The target is a DUF7793 domain-containing protein from Chitinimonas, and the sequence used here may be a single domain of it. Its binding site is a largely helical surface, with a nonpolar stretch bordered by loops and polar side chains.

Target sequence: MQNTPYPLVWLGDEGILRIDYGRNPRIDLAAISSANAQHRALSLTPRPVLIRGEGTLTSTSEAEAFSISAPVCAITTAVALMQPNLAARLAVKLYLIYHRPPYPCQAFDDEAQALAWLSQYLPAMPENTAGG

Starting binder, a 74-residue minibinder: QQEYSTEEMIDLVEALLTAQGMPEQARKIAQLLRSVLQQEDGEDFEEFYRYFERFLRRLMREHRRALEEEEEED

Predicted complex (target, then binder):
């Protein structure tokens, strides 16, 4: 039974859900399930998601299947995947062709551009009215 | 002596996806892989090649599992 401290999941100030899988991430079913549970705890309103990791990204077939399953789709309006190198970019292209996710999904190598693109999929109603 | 060319591996990916009932994905993925392998970027190609090998092994595993399920149902 493996306890893993990542992924780190938080809601950005602009309402974009952030997921950081860490360095050289291996995204298995446990990791993406943890991210989904943390996302649900932060917002039941569907939100755009920025996914990042540093270095080489790998994923298991089970995690990829989960990424297009009902638990993910129910709370996701769009996904931006940070892809800093050619291998990551090609892996995302294969993923998109093979799985055809039902939400808008796009790879980026510039975080500011990814966030700008994701802003189109924010919910219309303000949700955060509580202060610290 | 046992050397599978990259084109042979791409053909195998295309055949496996077609056998799984995904002929459109098979054609698009094969096309993507061929276009990538005609590029001159050797370093990025090596990382992608490792990912491609894992993808192929996944398809082979899924194909074996599908055949086993057919035998069990019968």

All structures and changes in binding described here come from computer prediction, with no laboratory measurement behind them.

The site centers on target residues L86, A87, L90, A91, K93, L94, I97 and Y98, with S61 and E64 to one side. The binder meets it mainly through helices 2 and 3. Each mutant is compared with the parent sequence, meaning the best design up to that point.

Were the binder to take on E62Y, the predicted result would be a large loss of binding. The glutamate, in helix 3, has no lasting contact with the target, yet with tyrosine no reliable complex emerges. A bulky ring may be hard to accommodate here, though the contacts do not establish a cause.

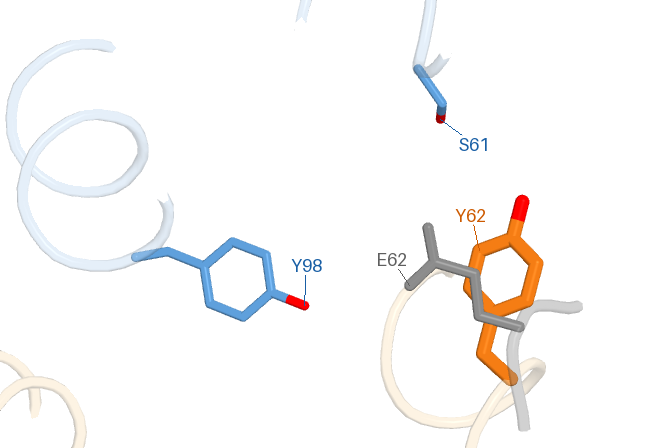
E62Y near target S61 and Y98, with the old side chain in gray, the new in orange and target residues in blue. Dashes in these pictures mark polar contacts in a single prediction; only those that persist from model to model count as bonds in the text.

With D44K, predicted binding deteriorates sharply relative to the parent sequence. The aspartate in helix 3 rests against target L86, whereas the lysine mutant cannot be placed on the target with confidence. The substitution both lengthens the side chain and reverses its charge, and either could be responsible.

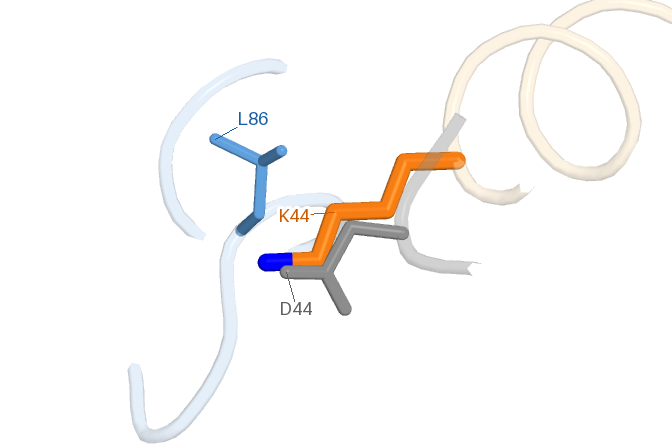
D44K beside target L86, with the mutant overlaid on the earlier pose.

The sequence containing L37F is predicted to bind the target more tightly, and it becomes the parent sequence. Neither leucine nor phenylalanine at this helix 2 position makes a persistent target contact. Any benefit is presumably indirect, perhaps through firmer packing within the binder.

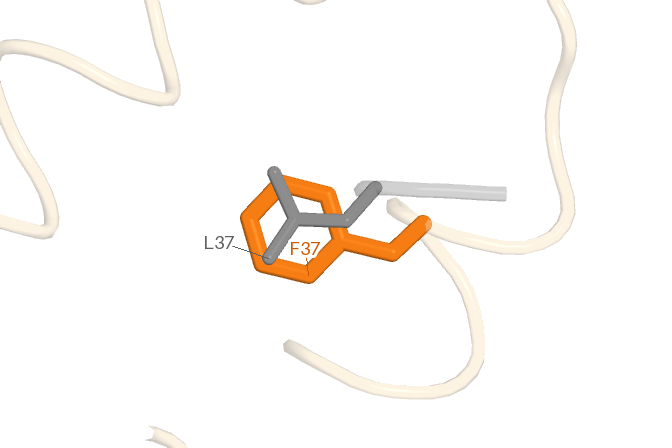
L37F, with no target residue near enough to be drawn.

The computed consequence of Q20L is weakened binding. The glutamine in helix 1 only grazes target Y98, and leucine loses even that. A polar group may suit this edge of the interface better, although so faint a contact is thin evidence.

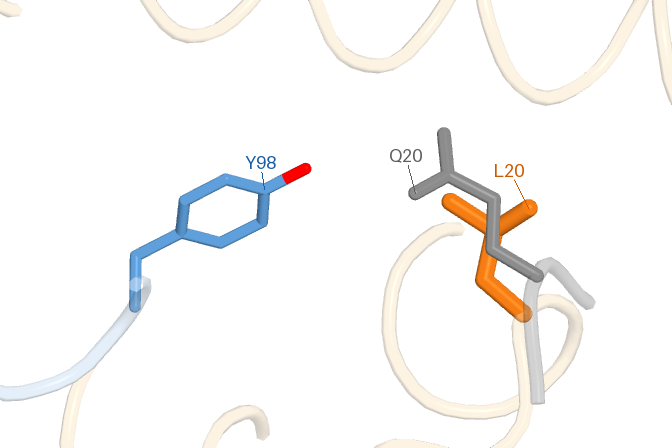
Q20L and target Y98.

If the binder undergoes D44M and F55M together, its complex with the target is expected to form far less readily. Both lie in helix 3. M44 keeps the contact with target L86 and adds A87, while M55 touches L94 and Y98 as the phenylalanine did. Binder R58 and E62 even gain hydrogen bonds to target H99 and Y98, respectively. Added contacts therefore need not mean a better design, and the loss cannot be assigned to either substitution.

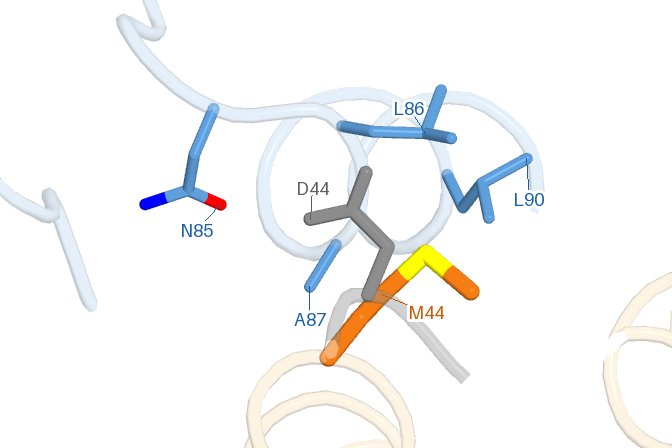
D44M among target N85, L86, A87 and L90.

Should the binder carry Q25W, its predicted affinity falls steeply. The glutamine in helix 2 lies against target I97 and R100, and with tryptophan the binder finds no dependable position. A slender, polar side chain plausibly fits beside the arginine better than a large ring system.

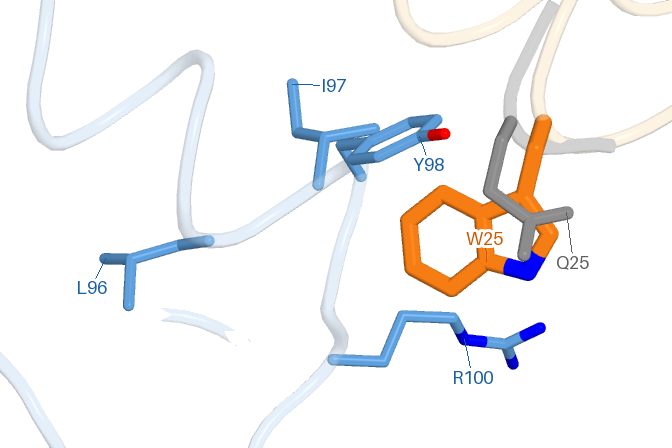
Q25W overlaid on the earlier pose, near target I97, Y98 and R100.

Were the binder to take on both K28E and L32F, the predicted result would be improved binding, so this pair in helix 2 is carried forward. E28 retains the contact with target I97 and forms a salt bridge with R100, whose positive charge the lysine could not complement. F32 covers K93, L94 and I97, as leucine did, and extends to L90. Binder F45 also reaches L90, while Q25 leaves I97. Charge pairing and broader nonpolar coverage are both reasonable explanations, and this mutant does not separate them.

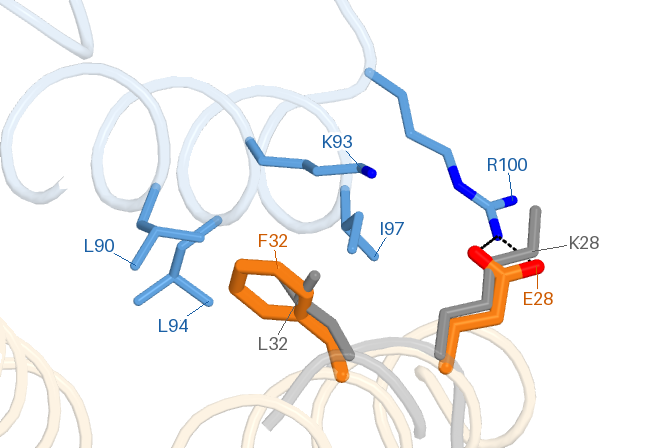
K28E and L32F with target L90, K93, L94, I97 and R100.

With R58E, predicted binding persists essentially unchanged, and the parent sequence stays. The arginine in helix 3 touches target S61 and forms a salt bridge with E64, while glutamate does neither. The binder shifts, gaining a hydrogen bond from Q20 to target Y98 and contacts from M22 and Q25 to I97, but giving up some made by E28, I29 and F32. This rearrangement may compensate for the missing salt bridge.

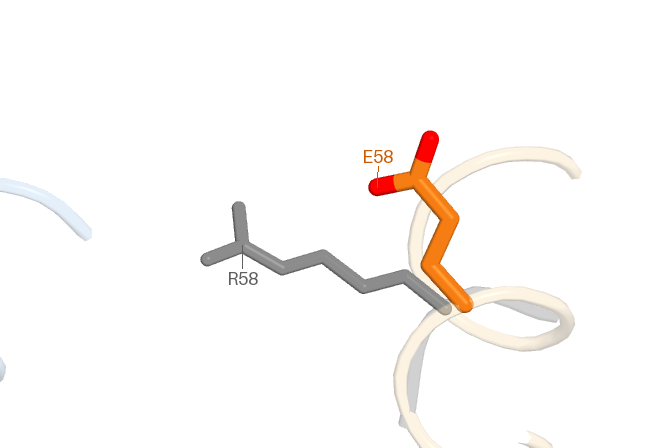
R58E with the earlier binder overlaid on the new pose and no target residue within drawing range.

The sequence containing E40L is modelled as binding more tightly, and it becomes the parent sequence. The glutamate, in the loop between helices 2 and 3, has no regular partner on the target, but leucine settles against L90. Pairing these nonpolar side chains probably shields more of the site from water. Binder E47 also gains a hydrogen bond to target N85, Y51 trades L94 for A88, and F45 releases L90.

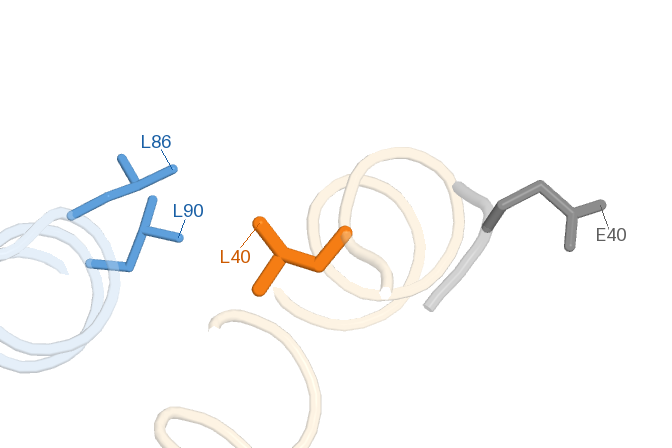
E40L near target L86 and L90, with the earlier binder overlaid on the new pose.

The computed consequence of R54K is preserved binding, so the substitution is not kept. The arginine in helix 3 merely brushes target T58, and lysine makes no sustained contact. Exchanging one positive side chain for another at the periphery appears to matter little.

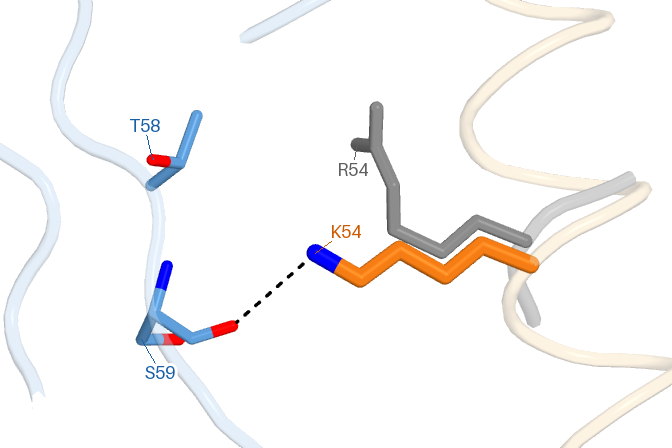
R54K near target T58 and S59.

If the binder undergoes F48L, the complex is expected to form much less readily. The phenylalanine in helix 3 spans target A87 and L90, but leucine reaches only L90. The salt bridge from binder E28 to target R100 and the contact from Y51 to A88 also disappear, although E62 gains a hydrogen bond to Y98. The ring likely fills space over the small alanine that leucine cannot.

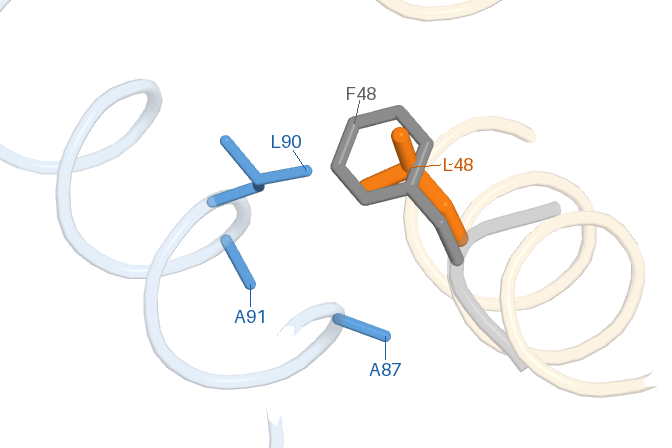
F48L against target A87, L90 and A91.

Should the binder carry Q25I, its predicted affinity drops a long way. Glutamine here touches target R100, and isoleucine does not. Binder L17 and M22 also lose Y98, and I29 loses L94, which F48 and F52 now contact. Taken with Q25W, this suggests that position 25 favors a flexible polar side chain over a nonpolar one.

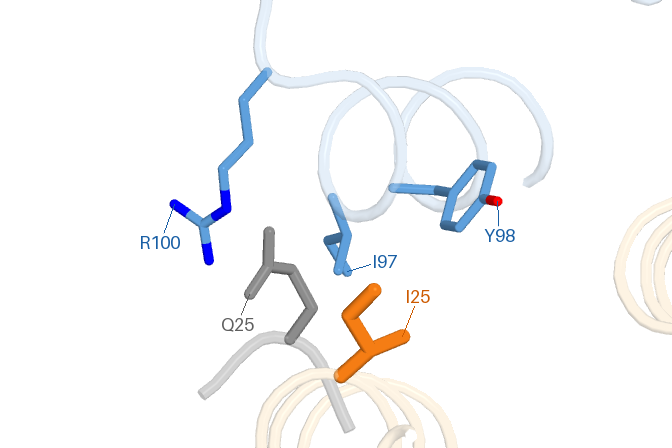
Q25I near target I97, Y98 and R100.

Were the binder to take on F52L, the prediction would be no appreciable change in binding, and the parent sequence stands. Neither side chain at this helix 3 position consistently meets the target. That may be why the same exchange that is costly at position 48 is tolerated here.

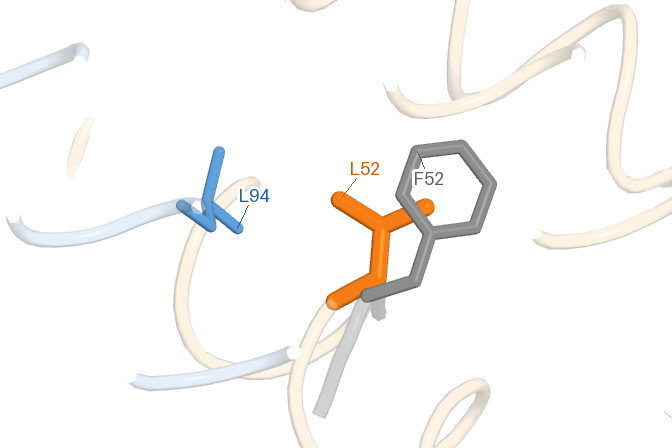
F52L and target L94.

With Y51V and L59V together, predicted binding stays about level, and neither is retained. In helix 3, Y51 covers target A87, A88 and A91, whereas valine keeps only A91. Shortening L59 removes its contact with Y98, and the hydrogen bond from binder E47 to target N85 is lost as well. These interactions appear dispensable when the rest of the interface is intact.

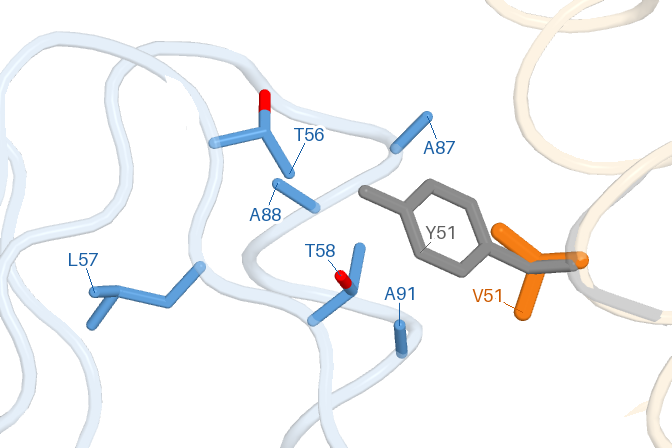
Y51V between target residues T56 to T58 and A87, A88 and A91.

The sequence containing M22A is predicted to bind with much the same tightness, leaving the parent sequence in place. The methionine, in the loop after helix 1, leans on target Y98, which alanine does not reach. Binder Q25 moves from R100 to Y98 and forms a hydrogen bond with the backbone of I97, possibly making up the difference.

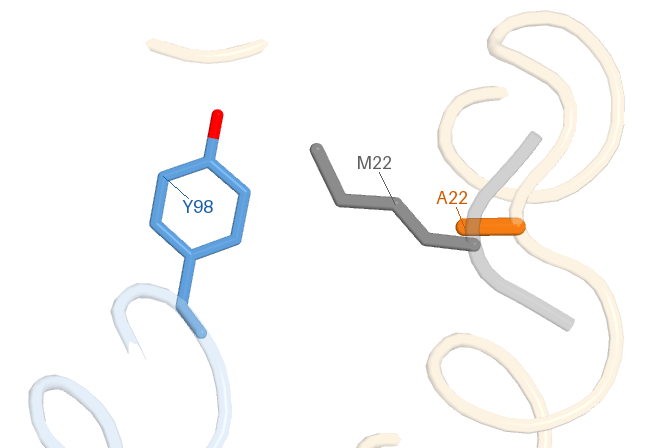
M22A and target Y98.

The computed consequence of combining Y51V with R65E is binding at about the same level, and the pair is set aside. Valine again keeps only target A91, while position 65, farther along helix 3, has no stable contact with either charge. Both mutants carrying V51 thus suggest that this position does not need a ring.

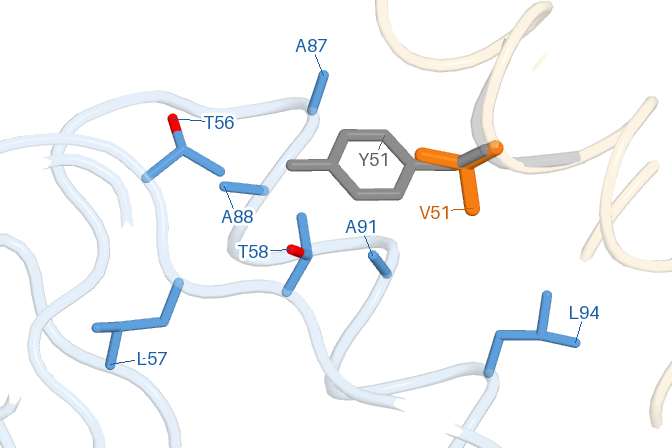
Y51V with target T56 to T58, A87, A88, A91 and L94.

If the binder undergoes F55Y, the complex is expected to form less readily. The phenylalanine in helix 3 sits against target L94 and Y98, and tyrosine holds neither contact. Binder Y51 also loses A88, and L59 loses Y98. The added hydroxyl may crowd this nonpolar patch or lack a hydrogen-bonding partner there.

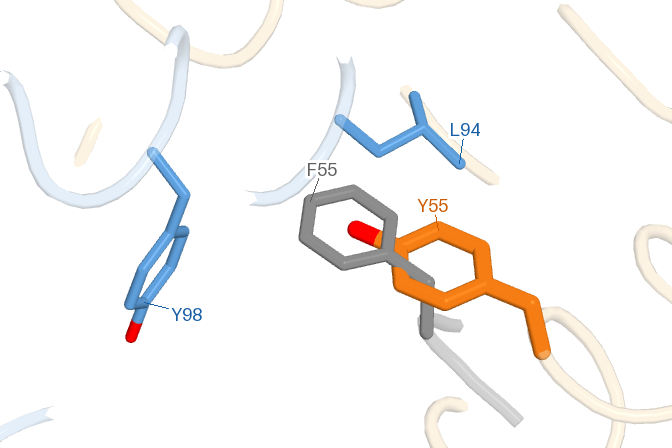
F55Y beside target L94 and Y98.

Should the binder carry E28Q, its predicted affinity holds roughly steady, and E28 remains. Glutamine replaces the salt bridge to target R100 with a hydrogen bond and no longer touches I97, while binder E62 gains a hydrogen bond to Y98. A neutral polar partner for R100 therefore seems sufficient.

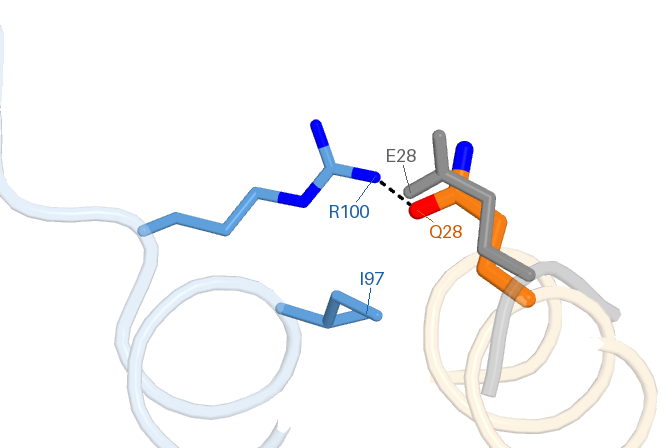
E28Q near target I97 and R100.

Were the binder to take on R58E and E62L, the predicted result would be a severe loss of binding. In the parent sequence, R58 engages target S61 and E64, and E62 lightly touches Y98. The mutant yields no trustworthy bound arrangement. Because R58E alone was tolerated and E62Y was not, suspicion falls on the loss of E62. However, R58E was tested in an earlier parent sequence, and the two substitutions may act jointly.

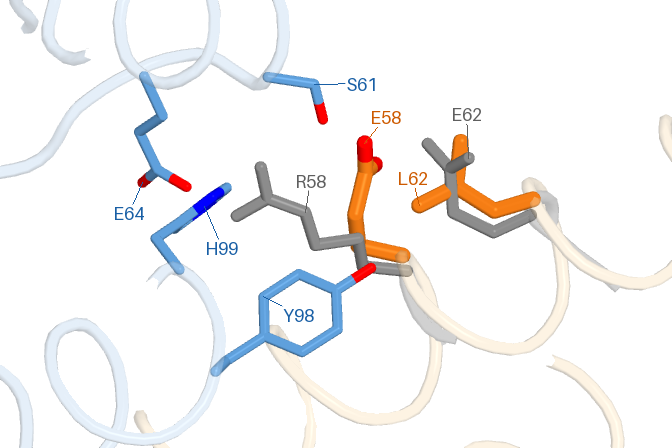
R58E and E62L overlaid on the earlier pose, near target S61, E64, Y98 and H99.

The best design overall carries K28E, L32F, L37F and E40L. It is predicted to bind far better than the starting binder, and its interface is modelled with confidence.

Final sequence: QQEYSTEEMIDLVEALLTAQGMPEQAREIAQFLRSVFQQLDGEDFEEFYRYFERFLRRLMREHRRALEEEEEED

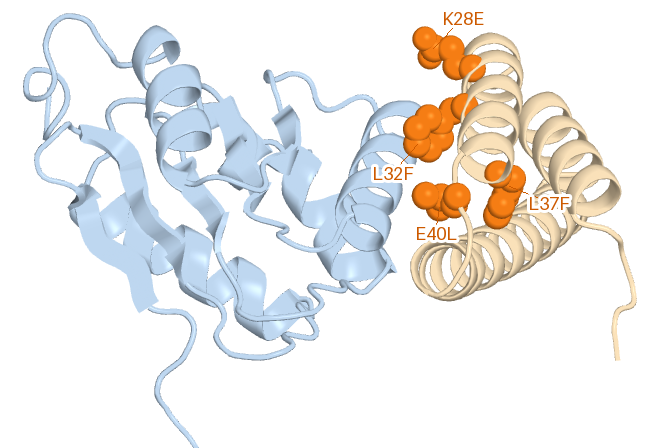
The final complex, with the target in pale blue, the binder in pale orange and side chains that differ from the start as orange spheres.

For this target, the predictions favor a nonpolar face laid over A87, L90, L94, I97 and Y98. On the binder, that means phenylalanine at 48 and 55 and leucine at 40, alongside I29, F32 and V36, with phenylalanine at 37 apparently helping indirectly. At the rim, they favor polar side chains: glutamine at 20 and 25, glutamate or glutamine at 28 facing target R100, aspartate at 44 and glutamate at 62. Binder positions 22, 51, 52, 54, 59 and 65 tolerate the substitutions tried, while the case for changing R58 is uncertain. The changes to avoid are shrinking F48, adding a hydroxyl to F55, placing lysine at 44, and putting nonpolar or aromatic side chains at 20, 25 or 62.